User: The target is a PqqD family protein from Chitinophagaceae.

Target sequence: MSYQFNAKDVLVTQLGEEGVAFNSATNEYFSLNETSYKILKGIENNTPVEDIIQQLEAEYDISTEECSQAVHNIIRTFIEKKLVVEA

Starting minibinder: NDDEEEEEREARLRFRRRRRGRKKKRFTAGERLTQLRKAYKEARQMLRQLKRRGASPKAIRKVRKLLRKIKRKMRRAERRLRQQ

This is the structural model for those sequences.
Amino acid sequence: MSYQFNAKDVLVTQLGEEGVAFNSATNEYFSLNETSYKILKGIENNTPVEDIIQQLEAEYDISTEECSQAVHNIIRTFIEKKLVVEA
Amino acid sequence: NDDEEEEEREARLRFRRRRRGRKKKRFTAGERLTQLRKAYKEARQMLRQLKRRGASPKAIRKVRKLLRKIKRKMRRAERRLRQQ
Repeated sequence: MSYQFNAKDVLVTQLGEEGVAFNSATNEYFSLNETSYKILKGIENNTPVEDIIQQLEAEYDISTEECSQAVHNIIRTFIEKKLVVEA
Repeated sequence: NDDEEEEEREARLRFRRRRRGRKKKRFTAGERLTQLRKAYKEARQMLRQLKRRGASPKAIRKVRKLLRKIKRKMRRAERRLRQQ
């Protein structure tokens, strides 16, 4: 499964370790905590999801299964909010 | 169920945070100021786009609040550079 950042409508900016994403098509914004920001930024940089999972697992005390599930859940949220689309 | 839309701000990922805010690296005041100037520029661009499109006052107000926050952090970083 491949994901693509919605660069047409979405602006992401970093604020320290966290970030803010704004979707100009839906007029919605939301704050991204450190891990959510890393995931969205990885997708923007075309990093494979499996590599994003490994990177987060190395930084946090979390099992691979828990990390994979959490990453896929937040990506589903990104798709629902139109920050990301499935290719 | 249609009551999930109430939590737009809830898109937060919660890992086991017992690793304790272990920031992997401290930025110097100069590096932090560079980061903040970039964020300020991007937020100003966002504000211009919102105004051009006739976005709601709520959206504009939120981005203006973000700009003020960034500017405060920039002033703090500038003071640290001068105090050294």

Advisor: All structures and binding effects discussed here are computed predictions, not measurements.

User: What do Glu8Gln, Ala11Glu and Arg53Ile do to the binder?

Advisor: Together they are predicted to be deleterious. They alter charges in the first helix, the following loop and the second helix, but neither design docks convincingly, so contacts offer no explanation. The starting design remains the incumbent, the best so far.

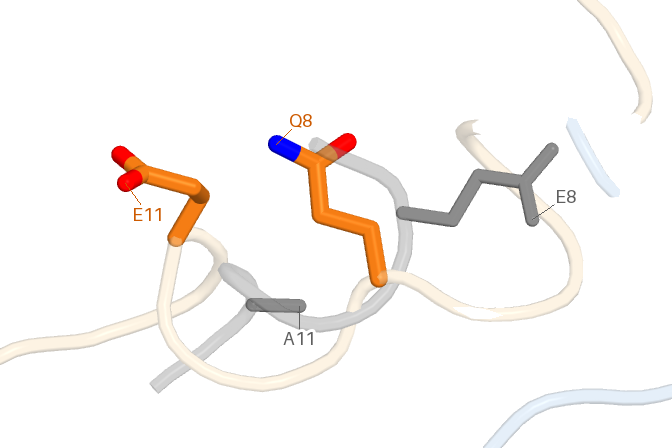
Ala11Glu and Glu8Gln, with no target residue near enough to draw; close-ups show old side chains gray, new ones orange and target residues blue. The close-ups each come from a single predicted structure, whose polar contacts are dashed; the text follows the consensus of the predictions, so the two can differ.

User: What about Ala39Leu, Leu50Phe and Ala59Gln?

Advisor: This variant is predicted to be damaging. Larger side chains in the second and third helices still yield no reliable pose to interpret.

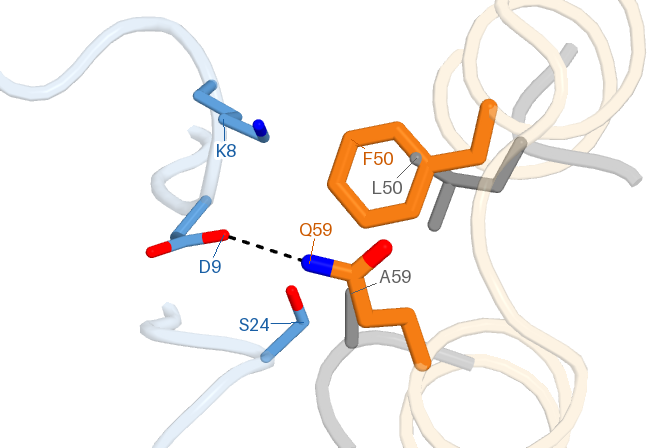
Leu50Phe and Ala59Gln, with target Lys8, Asp9 and Ser24.

User: And Ala11Leu alone?

Advisor: It is predicted to be strongly beneficial and becomes the incumbent. Where alanine gave no settled complex, leucine packs against target Phe30, Leu32 and Phe78, while its backbone hydrogen-bonds to target Ser31, Asn33 and Ser36. The larger nonpolar side chain probably anchors the loop in this hydrophobic pocket.

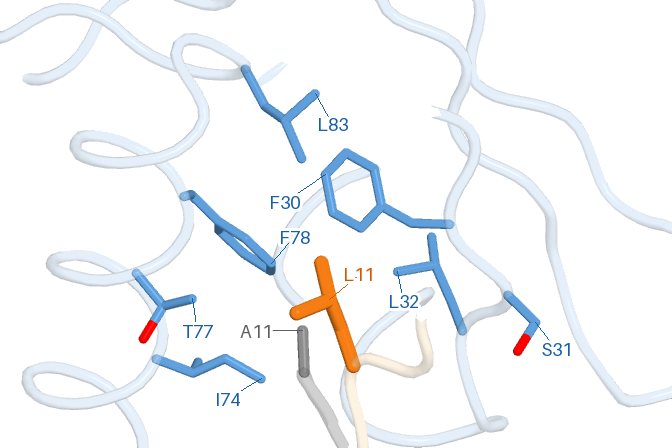
Ala11Leu, with target Phe30, Leu32, Phe78 and their neighbors.

User: How does Ala39Leu fare on that background?

Advisor: The prediction is severely deleterious. Binder Ala39, in the second helix, rests against Thr13 on a target strand, and with leucine the docking becomes uncertain. There may be room for only a small side chain.

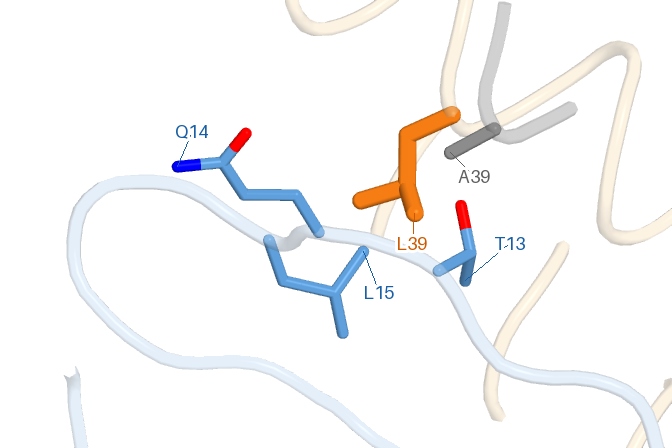
Ala39Leu laid onto the earlier pose, with target Thr13, Gln14 and Leu15.

User: Next, Arg9Lys, Arg32Ser, Leu36Met and Ile70Asp?

Advisor: These are predicted to be highly damaging, leaving no dependable pose. In the incumbent, Arg9 forms a salt bridge with target Glu28 and packs against target Phe30, and Ile70 lies against target Leu15. Binder Arg32 and Leu36 only graze the target. A charge beside that leucine could be costly, but no swap is isolated.

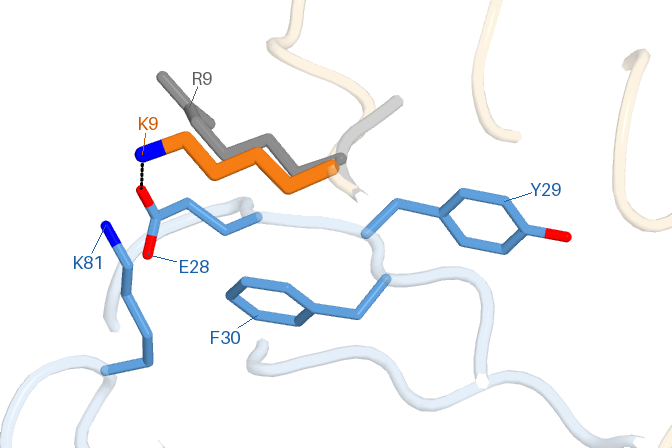
Arg9Lys, with target Glu28, Tyr29, Phe30 and Lys81.

User: What does Leu11Met do?

Advisor: It is predicted to be neutral, so leucine stays. Methionine keeps the pocket contacts and backbone bonds, and also reaches target Thr77, Lys81 and Leu83. Either flexible nonpolar side chain seems to fill the pocket adequately.

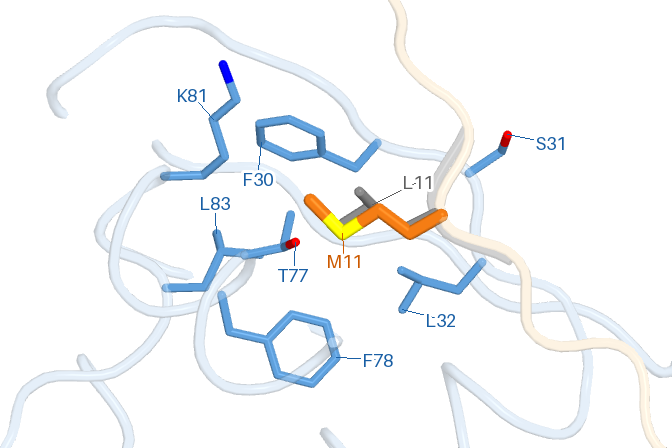
Leu11Met, with target Phe30, Leu32, Thr77, Phe78, Lys81 and Leu83.

User: And reversing a loop charge with Arg16Glu?

Advisor: The swap is predicted to be tolerated, without displacing the incumbent. Arginine pairs its backbone with target Asp61. Glutamate instead hydrogen-bonds to target Asn33 and touches target Thr35, but sits near the like charge of target Glu34. The gains and losses may cancel.

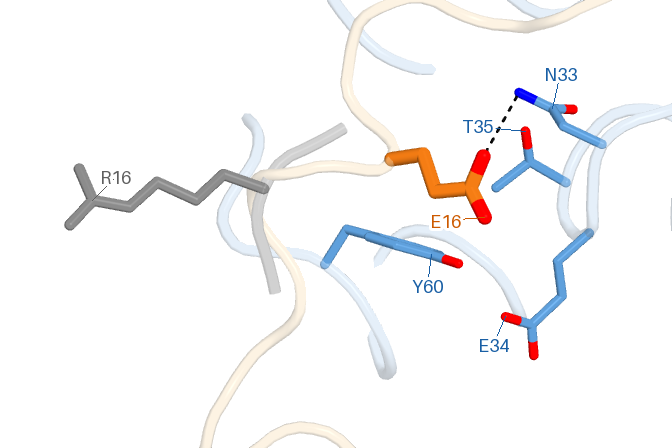
Arg16Glu, with target Asn33, Glu34, Thr35 and Tyr60.

User: How about Glu8Val, Glu10Gly, Leu11Phe and Leu66Asn?

Advisor: That combination is predicted to be very deleterious, and no credible pose survives. In the incumbent, Glu8 and Leu66 both lean on target Tyr29, while Glu10 brushes target Ser31. Glycine could loosen the loop beside the altered anchor, and asparagine suits an aromatic neighbor less than leucine does, but the blame cannot be divided.

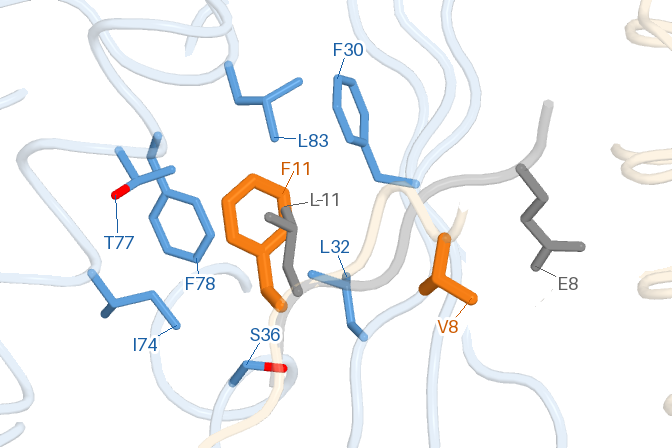
Leu11Phe and Glu8Val, with target Phe30, Leu32, Ile74, Phe78 and nearby residues.

User: What if Leu11Phe comes with Gln35Glu and Leu66Ala?

Advisor: It is predicted to be damaging, and the pose shifts. Phenylalanine does fit the pocket, keeping leucine's contacts and adding others, including target Ile74. However, binder residue 35 loses its hydrogen bond to target Gln14, and residue 66 leaves target Tyr29 for target Leu15. Those losses may matter as much as the ring.

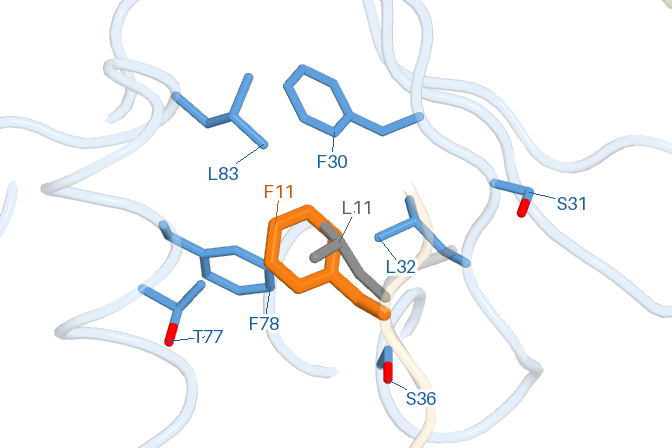
Leu11Phe, with target Phe30, Leu32, Phe78 and surrounding residues.

User: What happens with Arg22Ile?

Advisor: It is predicted to be neutral and is not kept. Arginine at this loop position only skims target Glu59, and isoleucine skims target Ala58 and Glu59, so little seems to depend on either.

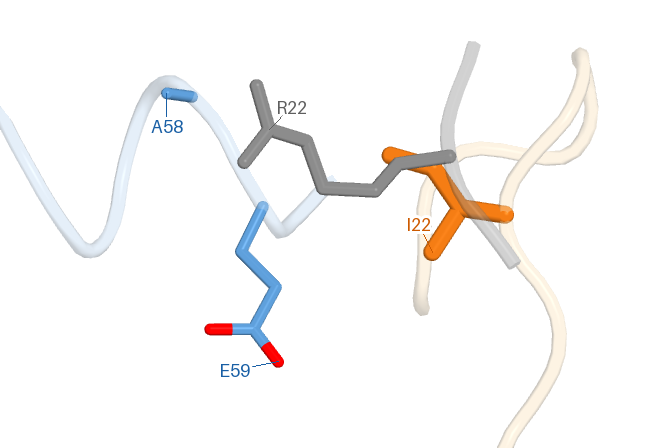
Arg22Ile, with target Ala58 and Glu59.

User: And Glu10Gln, Phe27Met, Met46Phe and Lys58Ala?

Advisor: This variant is predicted to be advantageous, and all its swaps enter the incumbent. In the second helix, Met46 touches only target Leu11, whereas phenylalanine also covers target Thr13, Val20, Ala21, Phe22 and Tyr29. The other swapped positions make glancing contact at most. A broad ring on this largely nonpolar strand surface is the likeliest cause, though it is not tested alone.

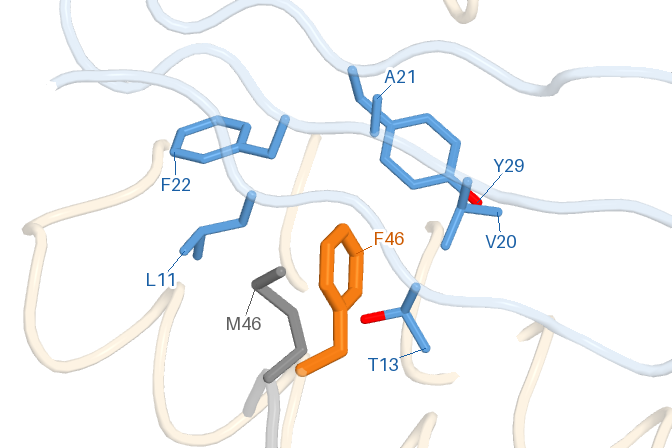
Met46Phe, with target Leu11, Thr13, Val20, Ala21, Phe22 and Tyr29.

User: What about Ala43His, a helical turn away?

Advisor: It is predicted to be severely damaging. Alanine hardly reaches target Leu15, while histidine presses on target Leu11 and Thr13, and binder Phe46 loses target Thr13 and Val20. The bulkier, polar ring apparently crowds its neighbor's packing.

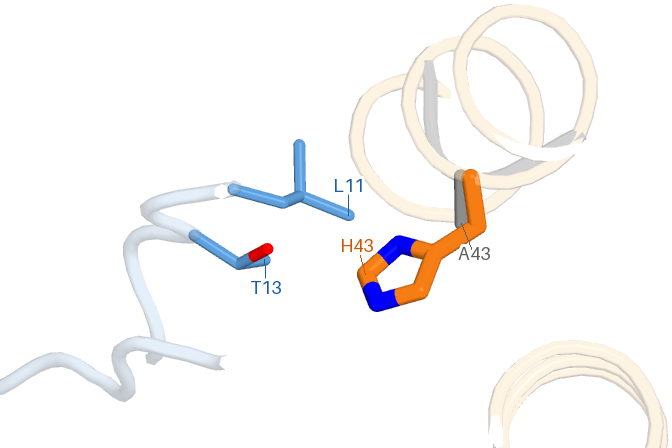
Ala43His, with target Leu11 and Thr13.

User: How do Arg18Lys, Lys65Asp and Lys69Trp fare?

Advisor: They are predicted to be beneficial and are carried forward together. In the third helix, Trp69 packs against target Leu15, where lysine had no lasting contact, and residue 65 stays unengaged. Lys18 keeps most of arginine's contacts along target Glu57 to Asp61. Covering a leucine with tryptophan plausibly helps, but the pose also shifts: binder Arg12 gains a salt bridge to target Glu18, Gln35 bonds to target Gln14, and Phe46 gives up some packing. No single swap can claim the credit.

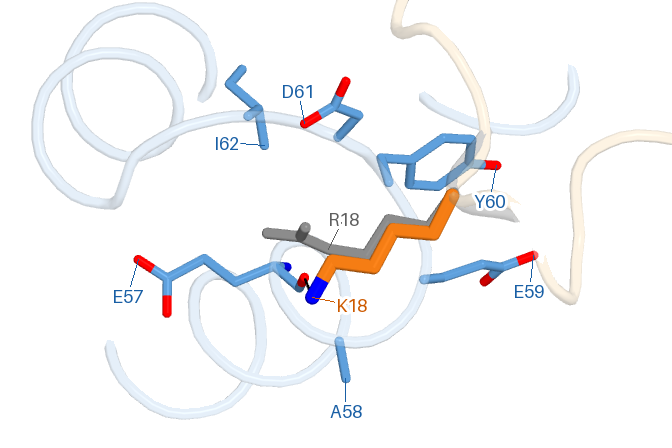
Arg18Lys, with target Glu57 through Ile62.

User: And Leu13Val?

Advisor: The prediction is neutral, and leucine is retained. Valine misses target Ala70 but preserves the packing on target Thr35 and Ile74 and the backbone bond to target Asn33. A shorter nonpolar side chain seems sufficient in this loop.

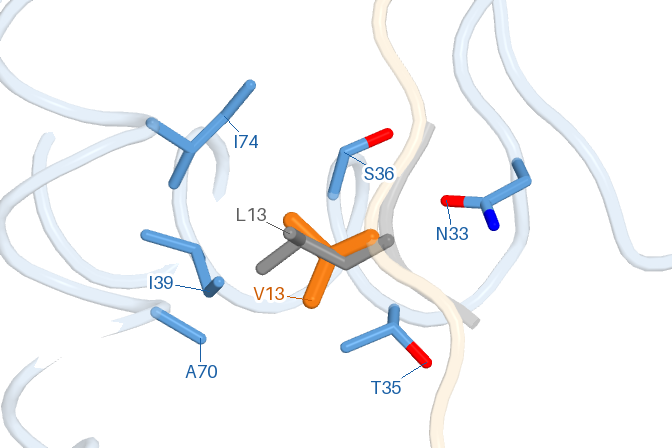
Leu13Val, with target Asn33, Thr35, Ala70 and Ile74.

User: What does Ile70Gln do?

Advisor: It is predicted to be strongly deleterious. Glutamine still touches target Leu15, but the pose moves and binder Gln35 loses its bonds to target Gln14 and Gly16. A polar amide is probably a poor partner for leucine, consistent with the earlier variant containing Ile70Asp.

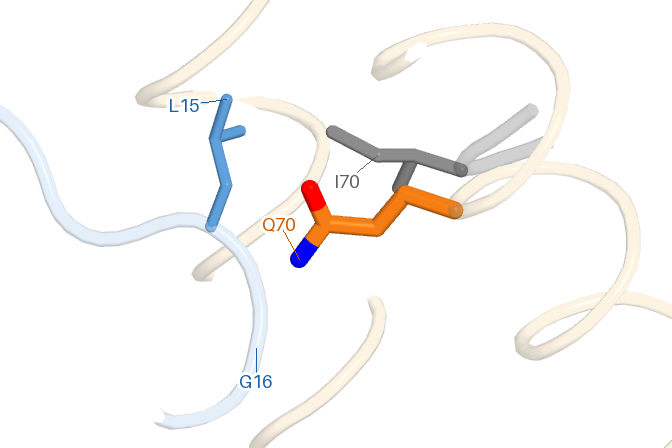
Ile70Gln, with target Leu15 and Gly16.

User: How about Leu13Gln, Phe15Leu, Ala58Ser and Lys62Leu?

Advisor: The set is predicted to be tolerated, leaving the incumbent in place. Gln13 loses leucine's contacts, and binder Leu15 keeps only target Thr35 and Tyr60, letting go of target Leu56, Ile62 and Ala70. Binder Leu62 preserves lysine's packing on target Phe22, Asn27 and Tyr29, and residue 58 stays marginal. In the shifted pose, binder Arg19 gains a salt bridge to target Glu34, but the contacts do not fully explain why the losses cost so little.

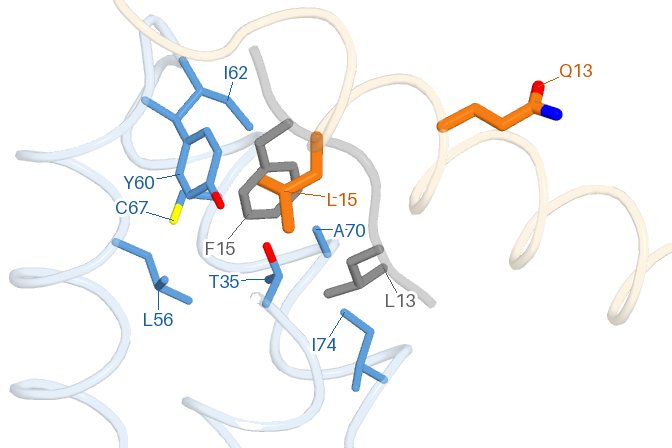
Phe15Leu and Leu13Gln, with target Thr35, Leu56, Tyr60, Ile62, Ala70 and Ile74.

User: And Lys23Ala, Lys25Arg and Ala59Gln?

Advisor: They are predicted to be highly damaging. The loop positions, 23 and 25, have little target contact either way. In the third helix, Ala59 nestles against target Phe22 and Ser24; glutamine trades that packing for a hydrogen bond to the Ser24 backbone, and binder Lys62 loses its bond to target Asn27. Crowding at 59 is a reasonable but unisolated suspect.

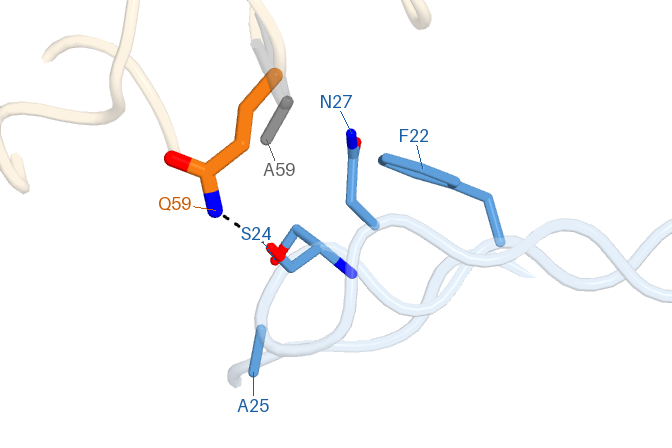
Ala59Gln, with target Phe22, Ser24, Ala25 and Asn27.

User: Which design comes out best?

Advisor: The incumbent carrying Glu10Gln, Ala11Leu, Arg18Lys, Phe27Met, Met46Phe, Lys58Ala, Lys65Asp and Lys69Trp. It has a confidently modelled interface and is predicted to be far better than the start.

Its sequence: NDDEEEEERQLRLRFRRKRRGRKKKRMTAGERLTQLRKAYKEARQFLRQLKRRGASPAAIRKVRDLLRWIKRKMRRAERRLRQQ

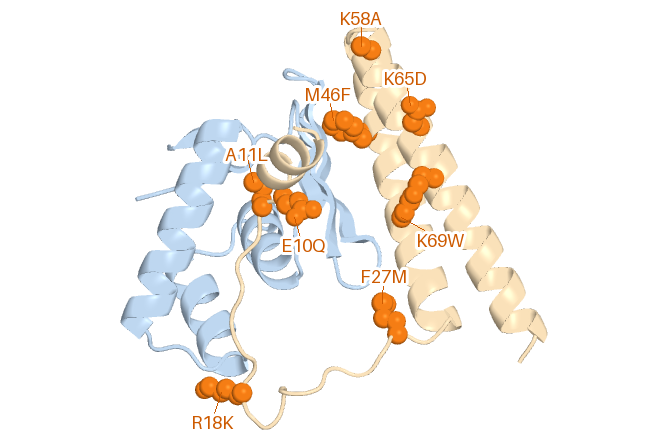
The final complex, with the target pale blue, the binder pale orange and side chains that differ from the start as orange spheres.

User: What does this target want from a binder?

Advisor: The predictions most clearly favor leucine or methionine at binder position 11, filling the pocket of target Phe30, Leu32 and Phe78 while the nearby backbone bonds along target Ser31. Further along that loop, Leu13 and Phe15 add nonpolar packing, and basic residues at 12, 17 and 24 meet target glutamates. Positions 13, 15, 16 and 22 appear forgiving.

On the helices, they favor nonpolar cover for the target's strands: isoleucine at 70 against target Leu15 and, on evidence from combined swaps, tryptophan at 69 beside it, phenylalanine at 46 over target Leu11 and Phe22, and leucine at 66 on target Tyr29. Binder Gln35 supplies hydrogen bonds to target Gln14 and Gly16. They favor keeping alanine at 39, 43 and probably 59, and avoiding bulk at those positions or a polar side chain at 70.